Mutating an antibody Fv against a DUF317 domain protein

The target is a DUF317 domain-containing protein. The site is a largely acidic surface built from a helix, neighboring strands and loops.

Target sequence: MDTVPAEAPQPVVGPHTRVTVPVWLAGACDTRPVFDAVDAWEVLDDTPGHVVVEHPDRGVRVAFLPERPGGYRPDAVWEVTAYADPDDERHLWKAVFGAATPPEAVAAFIAAATDPAGAVRHPDELPHRTRR

The binder is an antibody Fv with a heavy chain (HC) and a light chain (LC).

Starting design: VH: QVQLVQSGAEVKKPGASVKVSCKASGYTFTSYAMHWVRQAPGQGLEWIGKIIPSSGTTHFNQKFEDRATLTVDRSTSTVYMELSSLRSEDTAVYYCAKSQNYALAYWGQGTTVTVSS VL: DIQMTQSPSSLSASVGDRVTITCRTSGNDYIFLAWYQQKPGKAPKLLIYNVDNLADAVPSRFSGSGSGTDYTLTISSLQPEDFATYYCQHYSRNTVTFGGGTKVEIK

A model of the two together, with the target as the first chain:
């Protein structure tokens, strides 16, 4: 481990200087981390206040819903929805993120949920193992 | 560092086809769409289409839909654009471009295609 | 079919001038609008994405703004290296549309 001298000057922080913070302190001022993570995904809807994208394998959708119909919902701005069958409208699960959630955390969730390495399961642990 | 290297200049006769390659490096190839854009001499930018490398799914400008084909070789991280039934109006520089945040963030060096009798 | 109307098609300005270029779209878009700079003989370079986000290594004199159908690229103090053609670009419904371009000439 390299030691940092105790008397090293700290950088001057001005109003326009970018800083690094823990993700939980970052706030939600930027959608870039999510739209970087889903860049290769197909845009299903991009009307104002309603963006929906779909993973290339069609098993996962991400929605950005800052202005959803029926009023403002600060607890449900990002939604990640998984499907067993891309042609079946029933979802397996849904994750919901509020307006204040840092987009880096949403992007990390998406990356984990769509990790091509997968997850190991016994067949009996799978949802609807007897379905096609 | 992201790098897109395109194949060399082509001279073609009207009615022929051309196939231009774009070899990508410096990023996870399947995580970003690849686009093709052309520019005729003295003209603006014209989008041809895109391909999603992981699935091979394509979308095209309607103008090119019946003549353009995009394919991918994932083992070499290479995208190909083929344009058939060439006309003199197809004379242009053809660019590949890597998407990021649904914008065209990195561009190849361009491939000049000349269509003349 | 999204149409992009970019204006002006050309302009001349002096070093230090504030330059504004506009794009008007035929549809509404909140997120996916970008601006590019192209110098003669070179590939385009991304300047701005998602309306107002500066791309890496782009000088802070460039800024983007707009909403709905009207978008602008502003160069706050024009420099000699800013001689170029500028394009706006809209992404919607899995398709890309470019504006017609604005040639900026330094007097």
């Amino acid at each position: 481990m390299d030691t940092v001298p105790a008397e090293a000057p700290q950088p001057v922080v001005g109003p326009h200087t970018r800083v690094t913070v823990p993700v939980w302190l970052a706030g939600a001022c930027d959608t870039r981390p999510v739209f970087d993570a889903v860049d290769a995904w197909e845009v299903l809807d991009d009307t104002p206040g309603h963006v929906v994208v779909e993973h290339p394998d069609r098993g996962v959708r991400v929605a950005f819903l800052p202005e959803r119909p029926g009023g403002y919902r600060p607890d449900a701005v990002w939604e990640v929805t998984a499907y067993a069958d891309p042609d079946d409208e029933r979802h397996l699960w849904k994750a919901v993120f509020g307006a204040a959630t840092p987009p880096e955390a949403v992007a990390a969730f998406i990356a984990a949920a769509t990790d091509p390495a997968g997850a190991v399961r016994h067949p009996d642990e799978l949802p609807h193992r007897t379905r096609r | 560092q992201v790098q897109l290297v395109q194949s060399g200049a082509e001279v073609k006769k009207p009615g022929a086809s051309v196939k231009v390659s774009c070899k990508a490096s410096g990023y996870t190839f399947t995580s970003y769409a690849m686009h093709w854009v052309r520019q005729a001499p003295g003209q603006g930018l014209e989008w041809i289409g895109k391909i999603i490398p992981s699935s091979g799914t394509t979308h095209f400008n309607q103008k090119f839909e019946d003549r353009a084909t995009l394919t991918v070789d994932r083992s070499t991280s290479t995208v190909y654009m083929e344009l058939s039934s060439l006309r003199s109006e197809d004379t242009a520089v053809y660019y590949c471009a890597k998407s990021q945040n649904y914008a065209l963030a990195y561009w190849g060096q361009g491939t000049t295609v000349t269509v003349s009798s | 079919d999204i149409q992009m109307t970019q204006s002006p098609s050309s302009l001349s300005a002096s070093v230090g001038d504030r330059v504004t270029i506009t794009c008007r779209t035929s549809g509404n878009d909140y997120i996916f609008l970008a601006w590019y700079q192209q110098k003669p003989g070179k590939a385009p370079k991304l300047l701005i994405y998602n309306v107002d986000n500066l791309a890496d290594a782009v000088p802070s004199r460039f800024s983007g703004s707009g909403s709905g159908t009207d978008y602008t690229l502003t160069i706050s103090s024009l420099q000699p290296e800013d001689f170029a053609t500028y394009y706006c670009q809209h992404y919607s419904r899995n398709t890309v549309t470019f504006g017609g371009g604005t040639k900026v000439e330094i007097k």

Binder residues are marked HC or LC, and unmarked residues belong to the target. Numbering is sequential along each chain, not by an antibody scheme. All structures and binding changes here are computed, not measured.

The first mutant is HC Y102F, in CDR-H3. The tyrosine lies against F35, V38, D39 and V43 and hydrogen bonds to the V38 backbone. In the prediction, the mutation appears to boost binding, and it is kept. Phenylalanine gives up that bond but retains the packing and a backbone bond to D39. This mostly nonpolar patch probably suits a ring with no hydroxyl to bury.

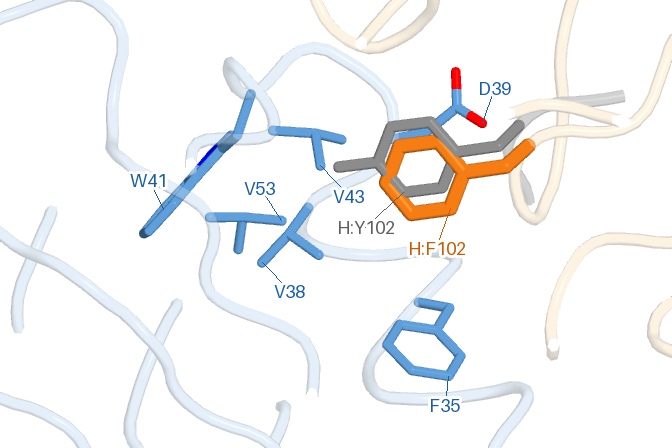
HC Y102F, with the old side chain in gray, the new one in orange, and target residues including F35, V38, D39 and V43 in blue. These views use one predicted model apiece and draw its polar contacts as dashes; a bond that most other predictions lack is treated as absent in the text.

The next mutant combines HC Y32W, HC T57V, LC Y49F and LC N94Y. HC Y32 hydrogen bonds to D36, LC Y49 to R32, and LC N94 to E42 and the V43 backbone, while HC T57 grazes E42. Predicted binding comes out weaker than for the best design so far, and the set is dropped. All those hydrogen bonds disappear, as do two from CDR-L3 to D46. The losses presumably outweigh gains such as a salt bridge from HC K50 to E42.

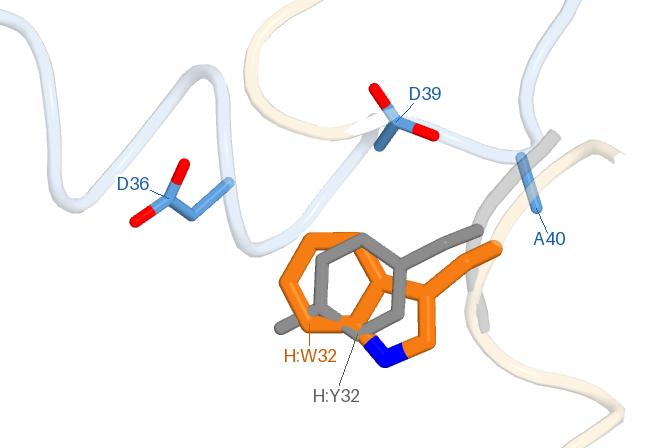
HC Y32W beside target D36, D39 and A40.

HC Y32L, HC S55R, LC D29S and LC Y91Q follow. The old residues, in order, bond to D36, brush P56, rest on P48 and rest on V43. Modelled binding worsens, so none is kept. HC R55 gains a salt bridge to D57, but HC L32 and HC Q100 lose their bonds to D36, and both LC positions loosen. The changes around D36 may be the main cost.

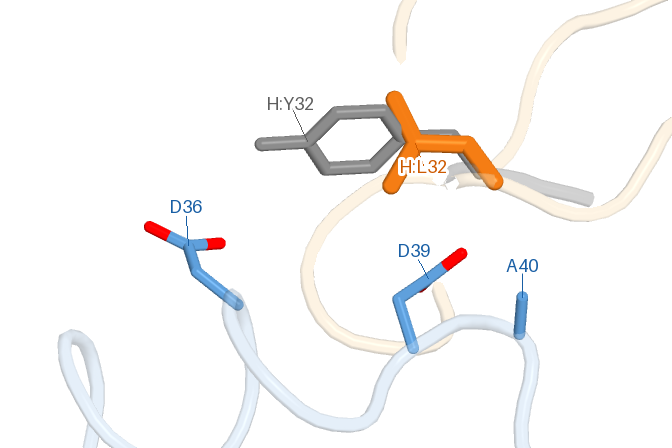
HC Y32L beside target D36, D39 and A40.

HC N101L and LC Y91K replace an asparagine lying along R32, F35 and D36 and a tyrosine touching V43. According to the structural model, the pair leaves predicted binding about the same, and it is not adopted. Leucine preserves the packing and the backbone bond to D39. Lysine hardly reaches V43, and LC S92 loses its bond to D46, which suggests that those two contacts can be spared here.

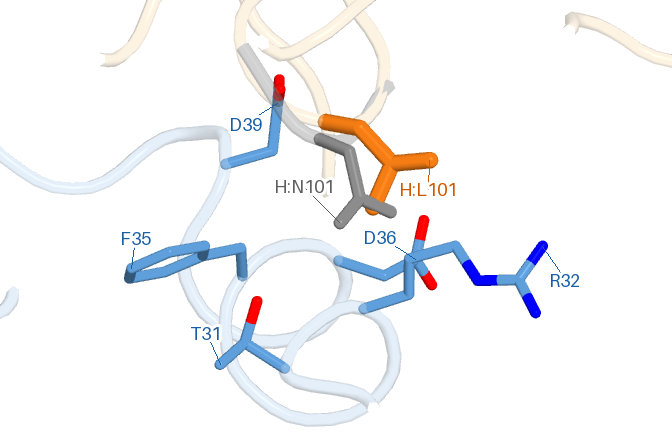
HC N101L with target R32, F35, D36 and D39.

In CDR-L1, LC D29N and LC F32W alter an aspartate resting on P48 and a phenylalanine against F35 and V51. The pair strengthens computed binding and is carried forward. LC N29 hydrogen bonds to D46, and the larger ring of LC W32 adds V43 to its contacts. Broader nonpolar coverage and one less negative charge near D46 could both help.

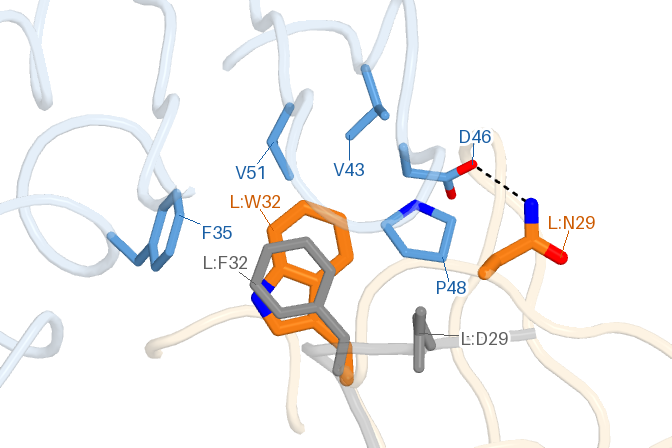
LC F32W and LC D29N with target F35, V43, D46, P48 and V51.

HC F102H and LC N53S change the ring seated among F35, V38, D39 and V43 and an asparagine that only grazes R32. Carrying both, the binder is expected to attach less firmly, and they are discarded. Histidine keeps only the D39 contacts, and neighboring HC Q100 loses its bonds to D36 and D39. LC S53 still grazes R32, so the likelier cause is a smaller, polar ring in a hydrophobic patch.

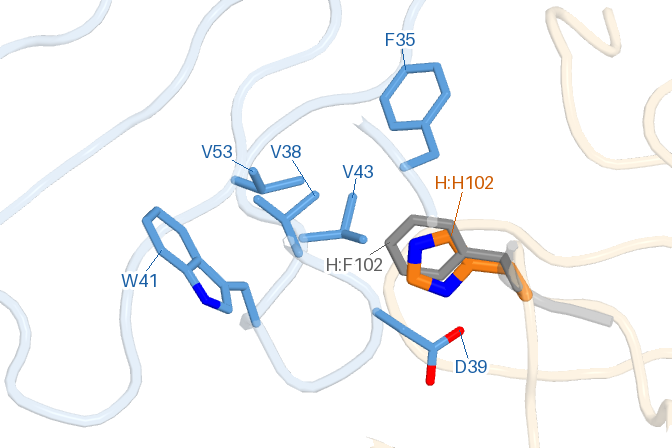
HC F102H with target F35, V38, D39 and V43.

The next mutant carries HC S55K, HC T57I, LC L33F and LC Y49N. The two CDR-H2 residues scarcely reach P56 and E42, respectively. LC L33 has no steady target contact, and the framework residue LC Y49 bonds to R32. By the calculation, the set appears to boost binding, and all four mutations are kept. HC K55 lies against P56 and forms a salt bridge to D57, while HC I57 covers E42 and P56. LC N49 largely releases R32, which LC N50 and LC N53 take up. The longer reach of CDR-H2 plausibly explains the gain. LC F33 still makes no steady contact, so its role is unclear.

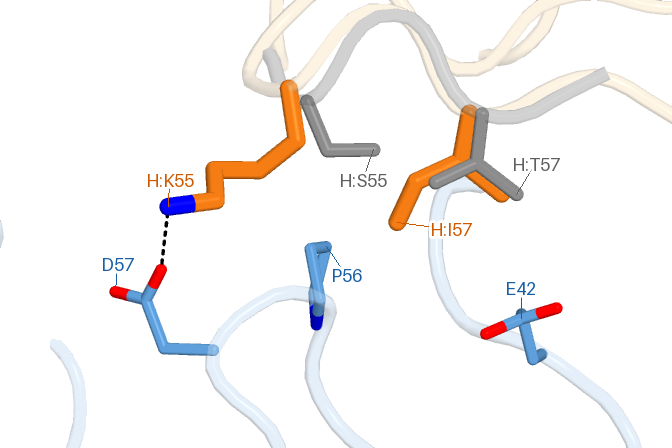
HC S55K and HC T57I with target E42, P56 and D57.

HC I57L, HC F102Y, LC I31Y and LC N94R come together. HC I57 touches E42 and P56, HC F102 fills the patch around F35, LC I31 meets F35 and F64, and LC N94 lies against V43. Predicted binding comes out far weaker than for the best design so far, which stands. Although LC R94 gains a salt bridge to E42 and HC Y102 regains its bond to the V38 backbone, the four positions lose packing on P56, V38, F35 and V43, respectively. New polar bonds seem a poor trade for that close fit.

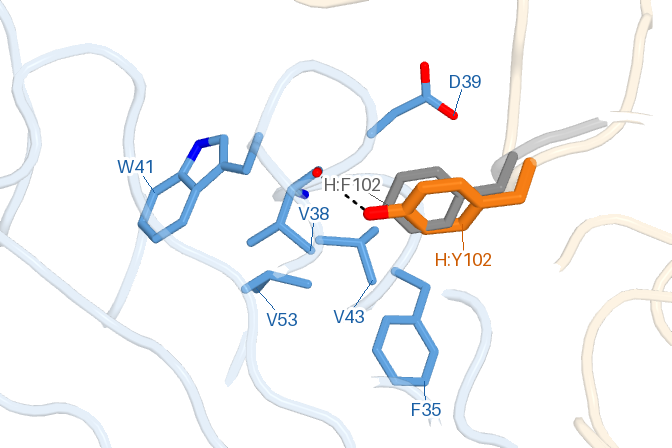
HC F102Y with target F35, V38, D39 and V43.

Another mutant combines HC Y32F, HC I52L, HC S54D and HC S99D. The old residues, in order, bond to D36, rest on A40, brush P56 and bond to D39. Computed binding worsens, and the set is rejected. HC L52 keeps A40 and HC D54 settles against P56, but HC F32 loses D36. HC D99 places a carboxylate beside D39, and HC F102 loses its backbone bond there. Charge repulsion is a likely contributor.

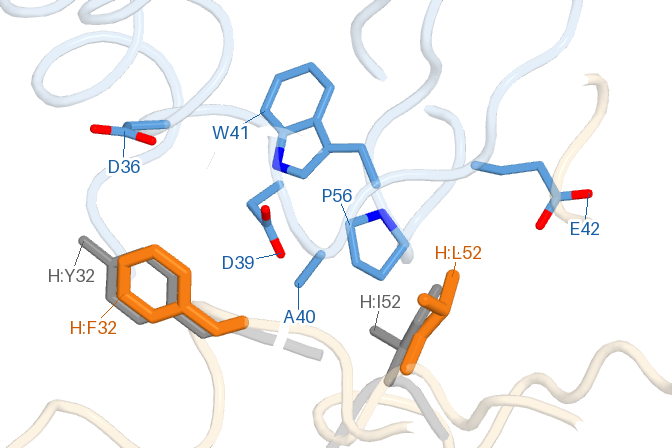
HC Y32F and HC I52L with target D36, D39, A40, W41 and E42.

HC S31D and HC I57L change a serine at the fringe of D39 and A40 and the isoleucine on E42 and P56. The structural model predicts essentially unaffected binding, and the design stays as it is. Both positions keep their contacts. Leucine thus seems acceptable at HC 57, and is unlikely by itself to explain the large drop when it accompanies HC F102Y, LC I31Y and LC N94R.

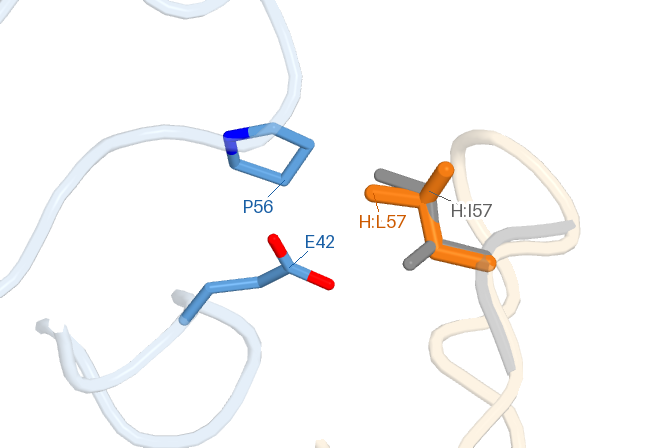
HC I57L with target E42 and P56.

Next come HC K55S, LC N29G, LC W32F and LC S92D. HC K55 pairs with D57, LC N29 and LC S92 bond to D46, and LC W32 spans F35, V43 and V51. The set weakens predicted binding and is left behind. The salt bridge and both hydrogen bonds vanish, LC F32 no longer reaches V43, and LC D92 brings like charge close to D46. A poorer electrostatic match probably accounts for part of the loss.

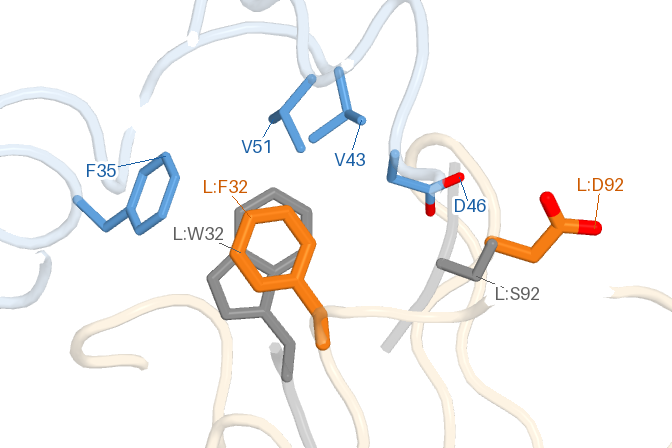
LC W32F and LC S92D with target F35, V43, D46 and V51.

HC K55S is then joined by LC N29D, LC N49Y and LC N53S. Beforehand, HC K55 pairs with D57, LC N29 bonds to D46, LC N49 grazes R32 and LC N53 bonds to it. Carrying these mutations, the binder is predicted to attach less firmly, so they are not retained. LC Y49 takes over the bond to R32, but HC S55 and LC D29 give up D57 and D46. Those uncompensated losses are the likelier explanation.

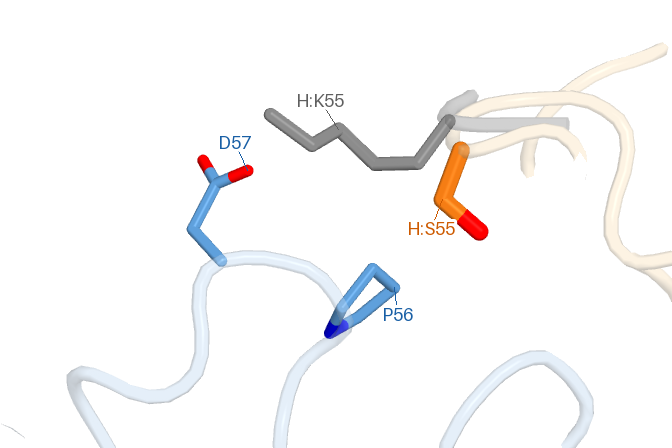
HC K55S with target P56 and D57.

HC K55V alone changes the lysine that lies on P56 and pairs with D57. In the prediction, it appears to compromise binding, and lysine stays. Valine still touches P56 but cannot form the salt bridge. Other contacts also slip, including HC I57 on P56 and LC N29 on D46. This single mutation shows that the position matters in the model, probably through the charge and reach of lysine.

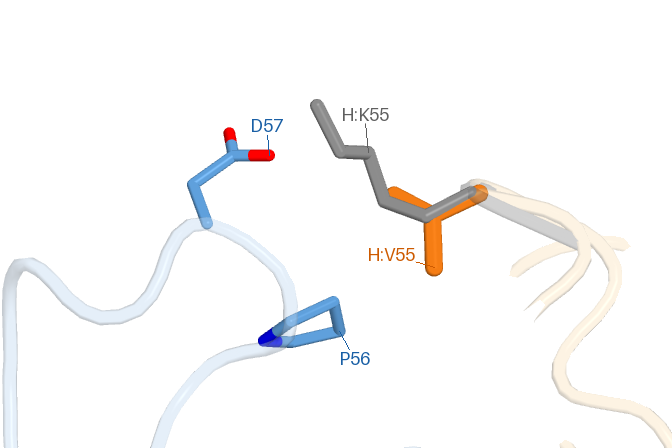
HC K55V with target P56 and D57.

HC S99L replaces the small CDR-H3 residue that hydrogen bonds to D39. Modelled binding comes out weaker than for the best design so far, and serine stays. Leucine touches D39 without bonding to it, and the backbone bond from HC A33 to D39 is lost too. Together with the HC S99D mutant, this suggests that D39 needs a small hydrogen bond donor here.

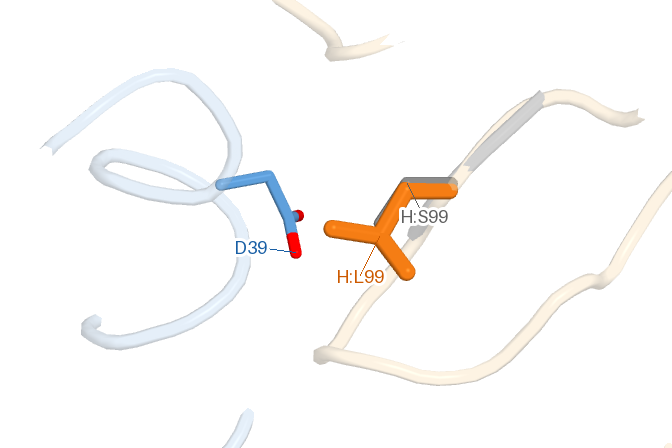
HC S99L with target D39.

HC Y32W, HC I52L, HC S54N and HC N101R alter residues that, in order, bond to D36, rest on A40, brush P56 and lie along R32, F35 and D36. Predicted binding worsens greatly, and the set is dropped. HC L52 and HC N54 add packing, but HC W32 lacks the bond to D36. HC R101 forms a salt bridge to D36 while losing F35 and a bond to the R32 backbone, and its charge sits close to that of R32. Even on an acidic surface, a positive charge may be costly beside a basic neighbor.

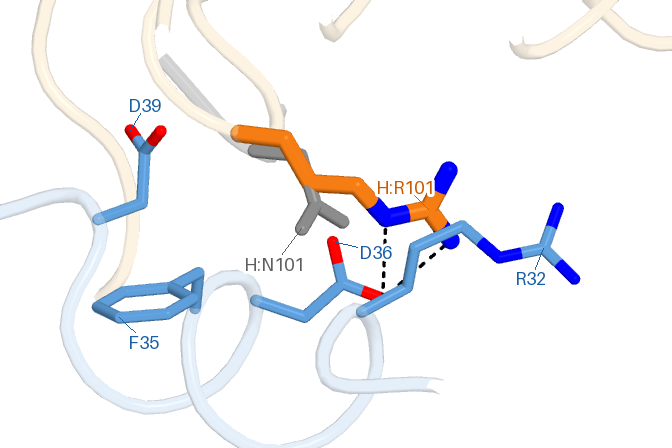
HC N101R with target R32, F35, D36 and D39.

LC Y30F and LC R93G change a tyrosine on P48 and an arginine that forms salt bridges to D45 and D46. According to the structural model, the pair leaves expected binding about unchanged, and it is not adopted. LC F30 moves onto F35, V51 and F64. LC G93 keeps only the backbone bond to D46, and LC N29 loses its bond there. Either these polar contacts add little or the new packing offsets them, and the contacts alone cannot say which.

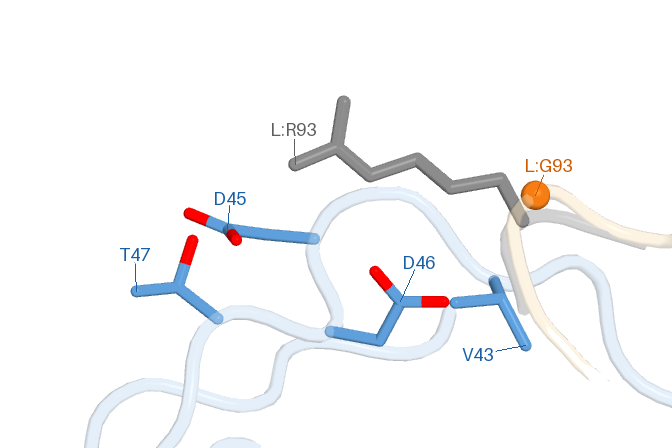
LC R93G with target V43, D45, D46 and T47.

The best design overall carries HC S55K, HC T57I, HC Y102F, LC D29N, LC F32W, LC L33F and LC Y49N. Its predicted binding is far better than that of the starting design, and its interface is modelled with confidence.

Final design: VH: QVQLVQSGAEVKKPGASVKVSCKASGYTFTSYAMHWVRQAPGQGLEWIGKIIPSKGITHFNQKFEDRATLTVDRSTSTVYMELSSLRSEDTAVYYCAKSQNFALAYWGQGTTVTVSS VL: DIQMTQSPSSLSASVGDRVTITCRTSGNNYIWFAWYQQKPGKAPKLLINNVDNLADAVPSRFSGSGSGTDYTLTISSLQPEDFATYYCQHYSRNTVTFGGGTKVEIK

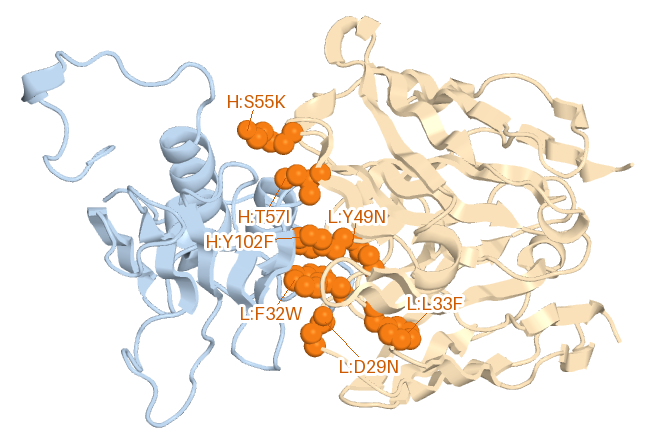
The final complex, with the target in pale blue, the binder in pale orange, and side chains that differ from the start as orange spheres.

The predictions favor a binder that covers the hydrophobic patch of F35, V38, V43 and V51 while satisfying the acidic residues around it. Single mutations give the clearest preferences: phenylalanine at HC 102 for the patch, a small donor such as serine at HC 99 for D39, and lysine at HC 55 for D57. Backbone bonds from HC A33 and CDR-H3 also hold D39.

Combined mutations give more tentative support to tryptophan at LC 32, a neutral amide at LC 29, tyrosine at HC 32 to bond with D36, and isoleucine or leucine at HC 57. The predictions disfavor histidine or tyrosine at HC 102 and a bulky nonpolar side chain at HC 99. They also suggest avoiding like charges at close range, namely an acid at HC 99 or LC 92 and arginine at HC 101, and avoiding any new salt bridge that comes at the price of close packing.